Side-chain replacements in a minibinder against a Methylobacterium ASCH domain-containing protein

The target was an ASCH domain-containing protein from Methylobacterium.

Target sequence: MVAYSFKKQFAAPILSGTKAQTIRAERAGKGRHARPGEHVQLYTGMRTKHCRRIGEAPCIAVERVRIILPARRQPPSIVVNTLEGAFVRGATWGVTLDEFARQDGFRDFDEMVAFWRENHPGQDVFSGVLIRWKPLAPADPLDIAGAAP

Starting binder sequence: GKPIVTINDDPDFISVVIEQKSETTFDISLKKATGKVIVKIKNEKGKLAAEKTVIADKSVTITFTFDDPDSKKYTLSIKHNGQLQLVPFEKQ

Structure prediction before any mutation:
């Protein structure tokens, strides 16, 4: 199992299933990313006293990803390199960039680009790992009531 | 006229040039591609506007014609040799 921490704003889209992926940097040393078939554990505020569990789901894909943010007058793009099989499930193939960004918890692609430019100033290319899990769905109303704070 | 998109950043990527020939006609030129290439164009509402599969020999130019007057923003998806590239463009 591998745990991932999210900003509080992503809890609702993760619970609703609209966010079912995250893009992370490569890990070195003792850390690693999830593998397909492993469960991911999803939290807000991990390593703080306000840590809250969002949920748990099986990882369904791990793909290499590049976010390309060239200088002005050229459009940004996303390149996903995958082993055979991961793209066959259609998770990234044929989606719009706005749909891709929403699956990562943004309103649209412009918001995603703004987020990446702010967090990686002066970097034209971010290379990382796209981790996708089975979307969390709203549980039975009784289950949701029991999970509420 | 002039290309509306040019992507030529990396020797391992497909080079992409998008040229709008008219309100309904676009030329998609791909370089550094040999073999099967699948191309899709979706509008901002997620509707498939165009799709084609071609066999490239180092390069290919694909002409798409589609009538979509209510949309301005598009995503070009290119699948080739286990790589997927997503590229935005706007109709002028």
């Amino acid at each position: 199992m591998v745990a991932y921490s999210f900003k509080k704003q992503f809890a609702a889209p993760i619970l609703s299933g609209t966010k079912a992926q995250t893009i992370r940097a490569e890990r070195a040393g003792k850390g690693r990313h999830a593998r397909p078939g492993e469960h991911v554990q999803l939290y807000t505020g991990m390593r703080t006293k306000h840590c809250r569990r969002i949920g748990e789901a099986p990882c369904i894909a791990v793909e290499r990803v590049r976010i390309i943010l060239p200088a002005r007058r050229q459009p940004p793009s996303i390149v996903v390199n995958t082993l055979e099989g991961a793209f066959v499930r259609g998770a990234t193939w044929g989606v719009t960039l706005d749909e891709f960004a929403r699956q990562d918890g943004f309103r649209d692609f412009d918001e995603m680009v703004a987020f990446w430019r702010e967090n990686h100033p002066g970097q034209d290319v971010f290379s990382g790992v796209l981790i996708r899990w089975k979307p969390l769905a709203p549980a039975d109303p009784l289950d949701i009531a029991g999970a509420a704070p | 006229g002039k290309p509306i998109v040019t992507i030529n950043d990396d020797p391992d990527f497909i080079s992409v040039v998008i040229e709008q020939k008219s309100e309904t006609t676009f030329d998609i030129s791909l370089k550094k591609a040999t073999g099967k290439v699948i191309v899709k164009i979706k509008n901002e509402k997620g509707k498939l506007a165009a799709e084609k599969t071609v066999i490239a020999d180092k390069s290919v130019t694909i002409t798409f014609t589609f009538d979509d007057p209510d949309s301005k923003k598009y995503t070009l998806s290119i699948k080739h040799n286990g790589q997927l590239q997503l590229v935005p463009f706007e109709k002028q």

All structures and binding outcomes described here came from computation, and none was measured.

1. The first candidate carried D10Q, in a binder loop where the aspartate had formed a salt bridge with target R66. With this replacement, the binder's predicted hold on the target tightened. Q10 only grazed target V125, but binder D12 took over the bridge to R66, while binder Q83 lost its hydrogen bond to target N81. Perhaps D12 was the better-placed partner for the arginine. This candidate became the template, the best design so far and the base for further replacements.

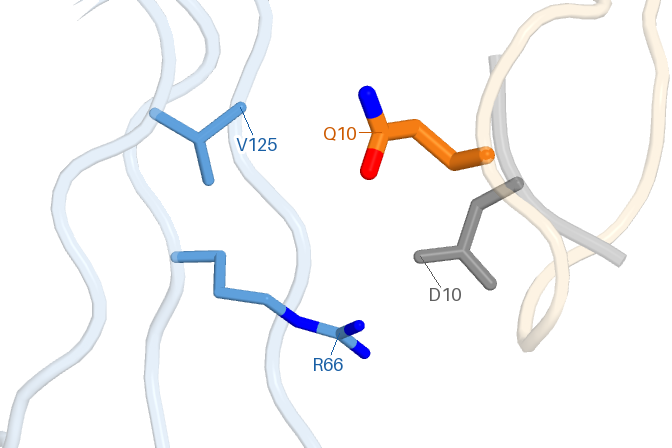
D10Q beside target R66 and V125, with the old side chain gray, the new one orange and target residues blue. These views use one predicted model apiece and draw its polar contacts as dashes; a bond that most other predictions lack is treated as absent in the text.

2. T75F and L86I came together. Binder T75 had rested on target T96 and L97, hydrogen bonding to the L97 backbone; binder L86 had paired backbones with target I78 and packed against I78, L97 and F100. In the predictions, the pair appeared to compromise binding severely. No reliable pose emerged, so crowding around target L97 was only a possible explanation.

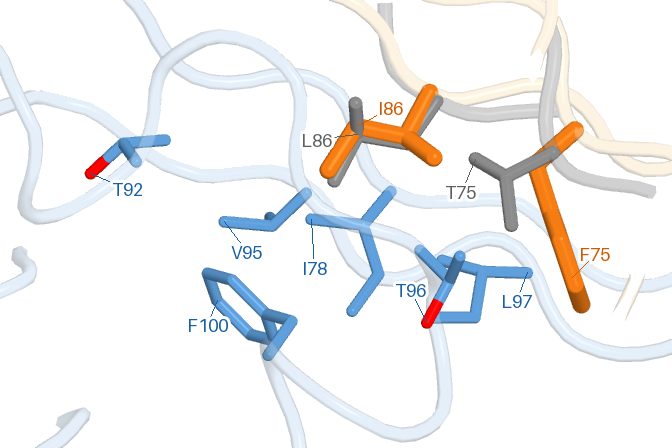
L86I and T75F among target I78, T96, L97 and F100.

3. This candidate combined Q10A, L84Y and L86F. Binder Q10 had grazed target V125, binder L84 had lain against target F87, T92 and W93, and binder L86 against target I78, L97 and F100. Once these were applied, the association was predicted to weaken. Both rings found hydrophobic partners and the backbone pairing survived, while A10 just brushed target R66. The contacts did not explain the loss or single out a cause.

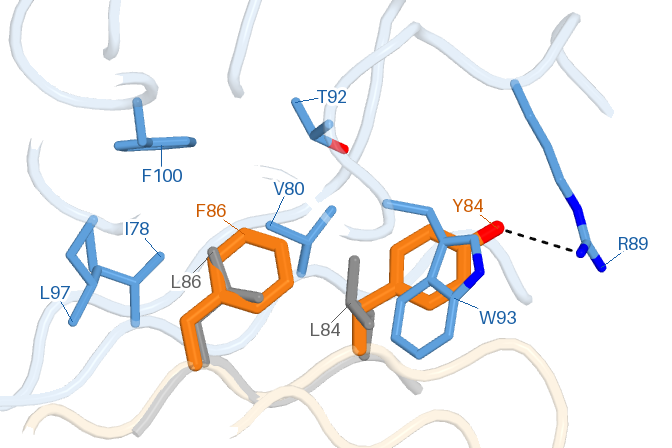
L84Y and L86F with target I78, V80, T92, W93, L97 and F100.

4. L86V alone shortened the binder side chain that had reached target I78, L97 and F100. The modelled interaction lost much of its strength against the template, and the binder could not be placed with confidence. Valine suits a strand, but it branches close to the backbone and probably could not reach into this hydrophobic patch as leucine had.

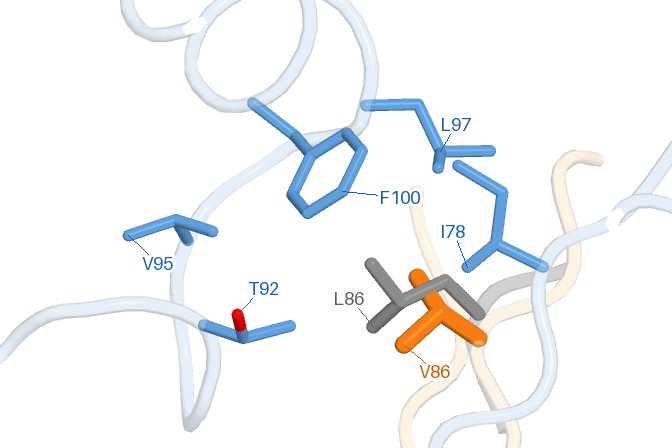
L86V facing target I78, L97 and F100.

5. D9Q replaced a binder loop aspartate that had hydrogen bonded to target Q74. Engineered into the template, it roughly preserved predicted binding. Q9 made no lasting contact with the target, suggesting that the bond had been worth little, as is common where water competes for polar groups. The template kept D9.

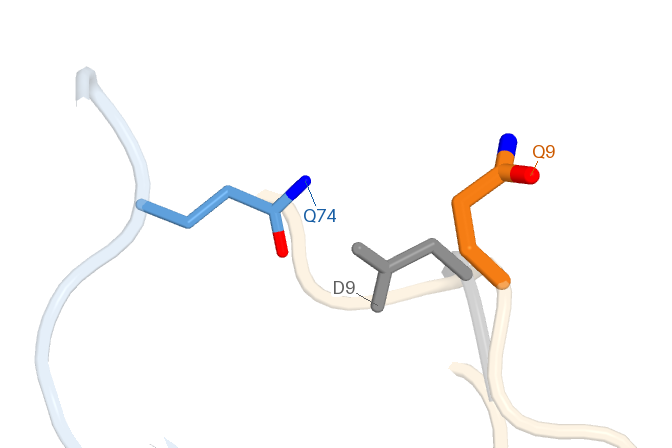
D9Q near target Q74.

6. N8L changed a binder loop residue that had skimmed target Q74, and K79D a strand lysine that had leaned on target W93. With both, the computed hold loosened drastically, leaving no dependable pose. Trading a long aliphatic stem for a short carboxylate beside an indole was a plausible cost, although N8L could have contributed.

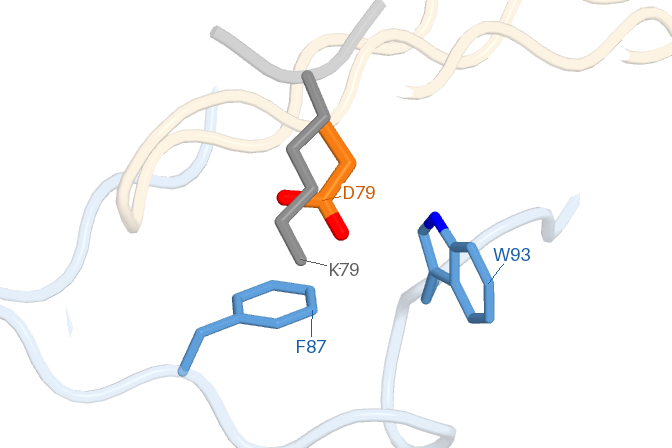
K79D beside target F87 and W93.

7. K40N, K42M and K79Q were made together. Binder K40 and K79 had lain against target W93, while binder K42 had touched target G94 and T96 and hydrogen bonded to the G94 backbone. By the calculation, the set appeared to impair binding badly, and the pose was uncertain. The shorter amides may have uncovered the tryptophan, and methionine could not donate lysine's hydrogen bond, but these effects were not separated.

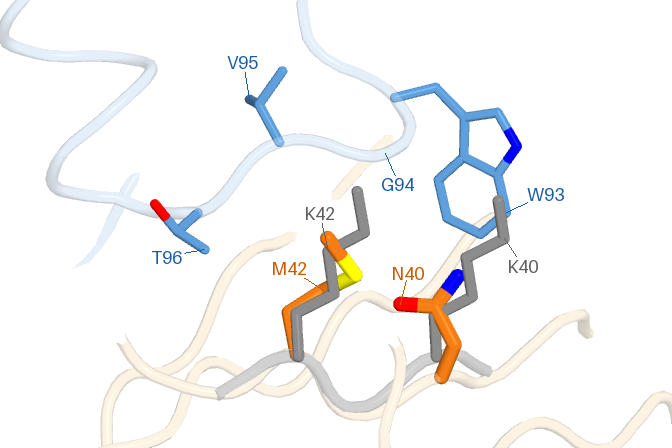
K42M and K40N, laid onto the template's pose, near target W93, G94 and T96.

8. K73Y accompanied T75F on the same binder strand. K73 had made slight contact with target D98, and T75 had engaged target T96 and L97. When both were applied, binding was expected to weaken sharply. No trustworthy pose was found. Suspicion fell on T75F, shared with candidate 2, because it removed the hydroxyl available to the target backbone, though it was never tried alone.

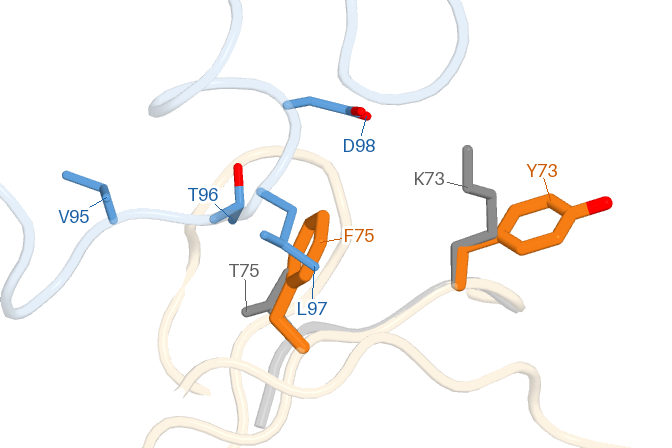
T75F and K73Y, laid onto the template's pose, near target T96, L97 and D98.

9. Q83M replaced a binder glutamine that had lain across target V79 and N81. This variant's predicted interaction lost strength against the template. M83 scarcely reached N81, and farther along the strand binder L86 lost contact with target F100. A polar tip seemed to suit this site better, perhaps by helping to seat the strand.

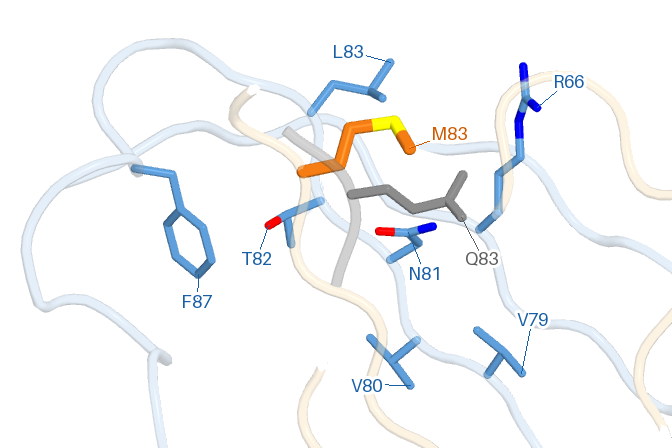
Q83M among target R66, V79 and N81.

10. L86V was paired with V87Y. Binder L86 had nestled against target I78, L97 and F100, whereas binder V87 had only brushed target S77 and L97. Built into the template, the pair greatly loosened modelled binding. As with L86V alone, no pose was convincing, so the neighboring tyrosine apparently could not make up for the missing leucine.

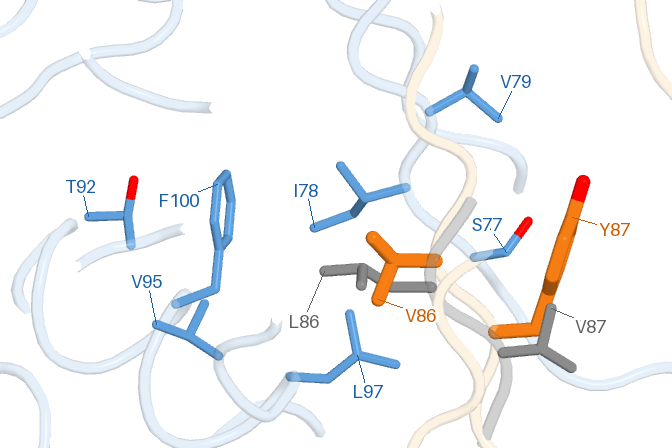
L86V and V87Y with target S77, I78, L97 and F100.

11. This candidate carried T6Y, K79F and G82K. Binder T6 had skimmed target R73 and Q74, binder K79 had rested on target W93, and binder G82 had paired backbones with target T82. With these replacements, the predicted hold was essentially unchanged. Y6 settled against target Q74, F79 met target V88 instead of W93, and K82 kept the backbone bond, which evidently did not require glycine. Gains and losses may have cancelled, and none of the replacements was retained.

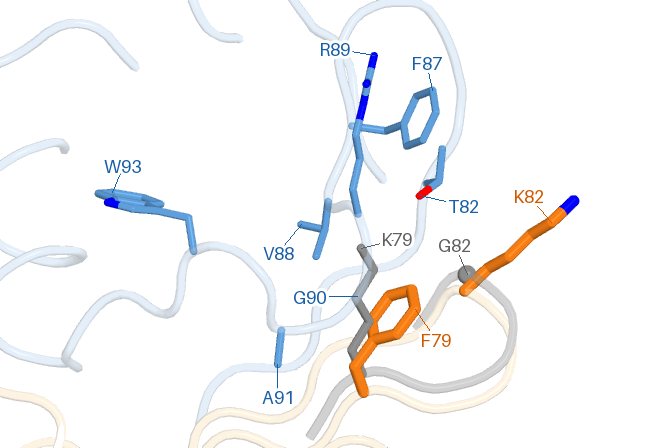
G82K and K79F near target T82, V88 and W93.

12. Q10M and I78M altered binder residues that had lightly touched target V125 and W93, respectively. In the predictions, the pair appeared neutral. M10 reached target I68 and M78 had no steady partner, while binder L86 and P88 lost contact with target F100 and P76, respectively. The new packing may have offset those losses, and the template stood.

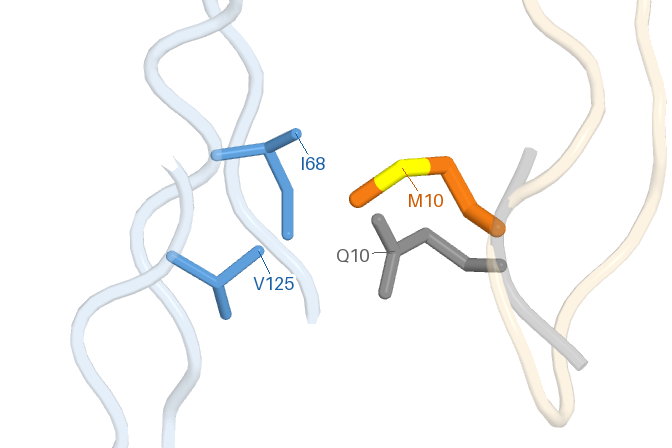
Q10M beside target I68 and V125.

13. L86W put an indole where the binder's leucine had met target I78, L97 and F100. When it was applied, binding was predicted to weaken. W86 kept the strand pairing, spread onto target V80, F87 and T92, and hydrogen bonded to the target V95 backbone, but it lost F100. Since valine had also fared poorly, fit probably mattered more here than sheer hydrophobic area.

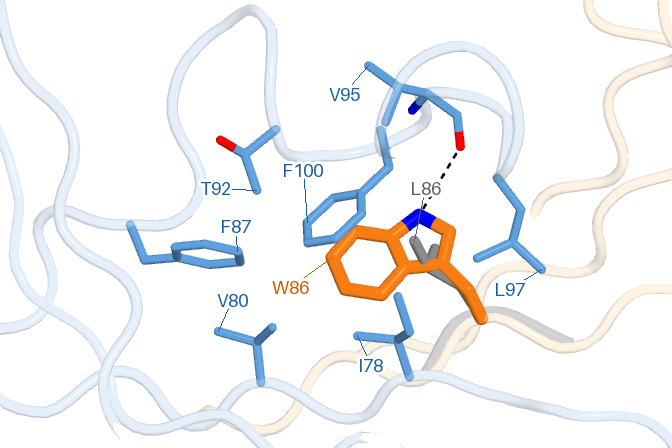
L86W among target I78, V80, F87, T92, V95, L97 and F100.

14. Q10E came with L84F. Binder Q10 had grazed target V125; binder L84 had paired backbones with target V80 and touched target F87, T92 and W93. The computed interaction kept about the strength of the template. F84 retained the backbone bond and exchanged T92 for packing against V80, seemingly an even trade, while E10 hardly reached target R66. The template was left as it was.

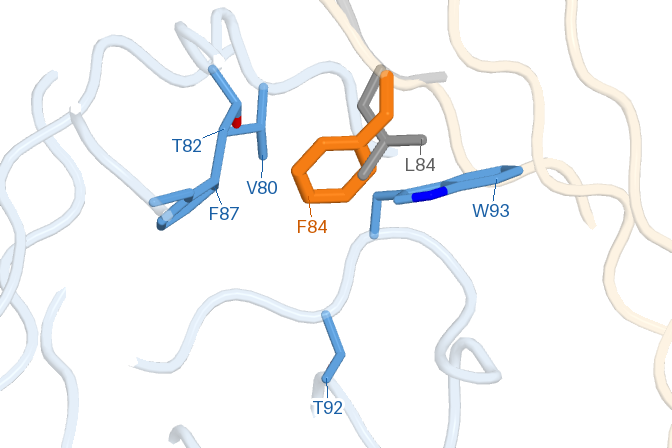
L84F with target V80, F87, T92 and W93.

15. K79L, Q83E and L84F were combined. Binder K79 had contacted target W93, binder Q83 target V79 and N81, and binder L84 target F87, T92 and W93. Engineered into the template, the set tightened predicted binding. E83 kept glutamine's packing and added a salt bridge to target R66, L79 lay against target V88 and W93, and F84 added target V80 and T82 to leucine's partners. The bridge was an attractive explanation, given that L84F had appeared in a neutral candidate, but it was not isolated. All three entered the template.

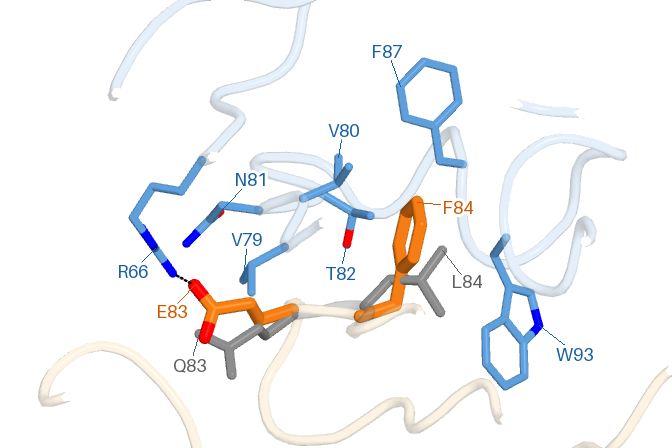
L84F and Q83E among target R66, V79, V80, N81, T82, F87 and W93.

16. F84E replaced the binder ring that had sat among target V80, T82, F87, T92 and W93. With it, the modelled hold loosened greatly. The pose shifted: E84 lost its pairing with V80 and made a backbone hydrogen bond to target Q74, binder G82 left target T82, and binder S77 left target W93. The largely hydrophobic site probably could not accommodate a charge.

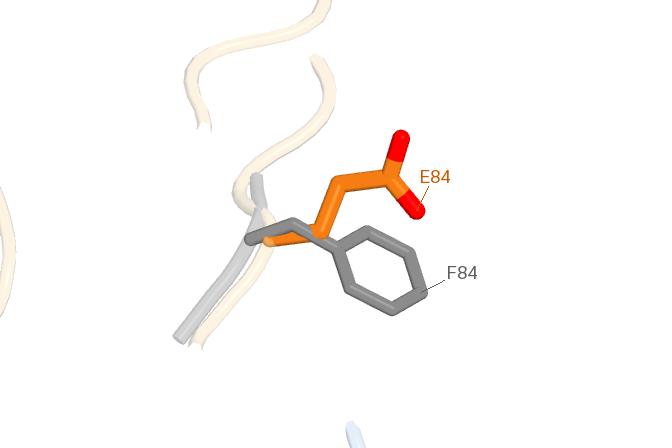
F84E, with the template binder laid onto the candidate's pose.

17. G82T was joined by L86D. Binder G82 had hydrogen bonded through its backbone to target T82, and binder L86 had covered target I78, L97 and F100. By the calculation, the pair appeared to compromise binding heavily. Both positions kept their backbone pairing, and the new threonine bonded to target N81, but D86 packed against L97 alone, and contacts with target P75, V79 and T96 were lost elsewhere. A carboxylate in the hydrophobic patch was the likelier cause.

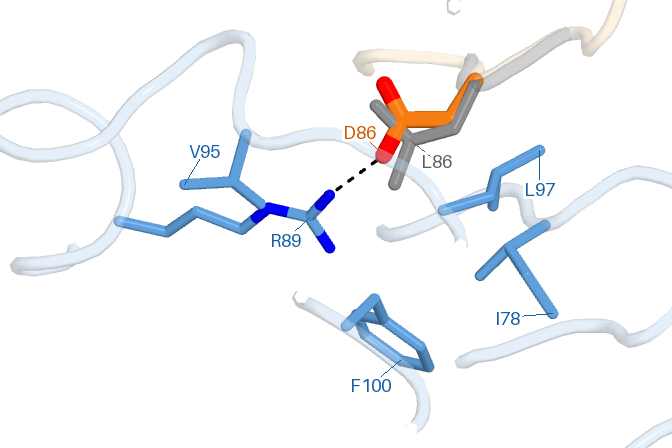
L86D facing target I78, L97 and F100.

18. I7F and Q10Y placed rings where binder I7 had touched target P75 and binder Q10 had grazed target V125. When they were applied, binding was predicted to strengthen. F7 spanned target I68, P75 and S77, while Y10 lay against target I68, P70, D124 and V125 and hydrogen bonded to D124. Binder L86 also gained a backbone hydrogen bond to target S77. Together the rings probably covered nonpolar surface that had been underused, and both were kept.

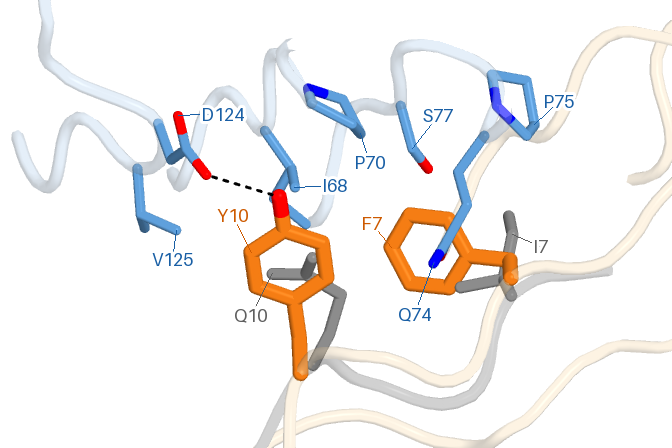
Q10Y and I7F among target I68, P70, P75, S77, D124 and V125.

Candidate 18 was the best overall, with predicted binding far better than that of the starting design, from which it differed by I7F, D10Y, K79L, Q83E and L84F.

Final binder sequence: GKPIVTFNDYPDFISVVIEQKSETTFDISLKKATGKVIVKIKNEKGKLAAEKTVIADKSVTITFTFDDPDSKKYTLSILHNGEFQLVPFEKQ

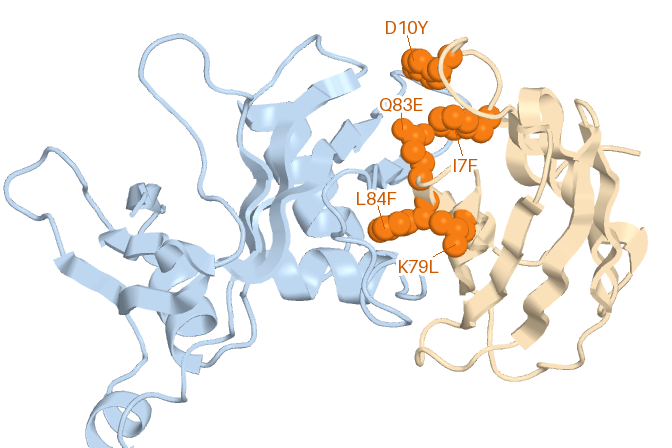
The final complex, with the target pale blue, the binder pale orange and side chains changed from the start as orange spheres.

The predictions favored a binder that paired its backbone at positions 82, 84 and 86 with target T82, V80 and I78, supported by well-fitted hydrophobic side chains. Leucine served best at binder 86, against target L97 and F100, and leucine or phenylalanine suited 84. Glutamate at binder 83 reached target R66, and aromatic residues at binder 7 and 10 extended the interface around target I68, although each gained only in combination. The better designs also kept binder T75 and K42 bonded to the target backbone, and covered target W93 with binder K40 and a leucine or lysine at 79.

The predictions disfavored an acid at binder 84, a smaller or much bulkier residue at 86, and methionine at 83. Less certainly, because other replacements came with them, they also argued against aspartate at 79 or 86, phenylalanine at 75, and removing the lysines around target W93.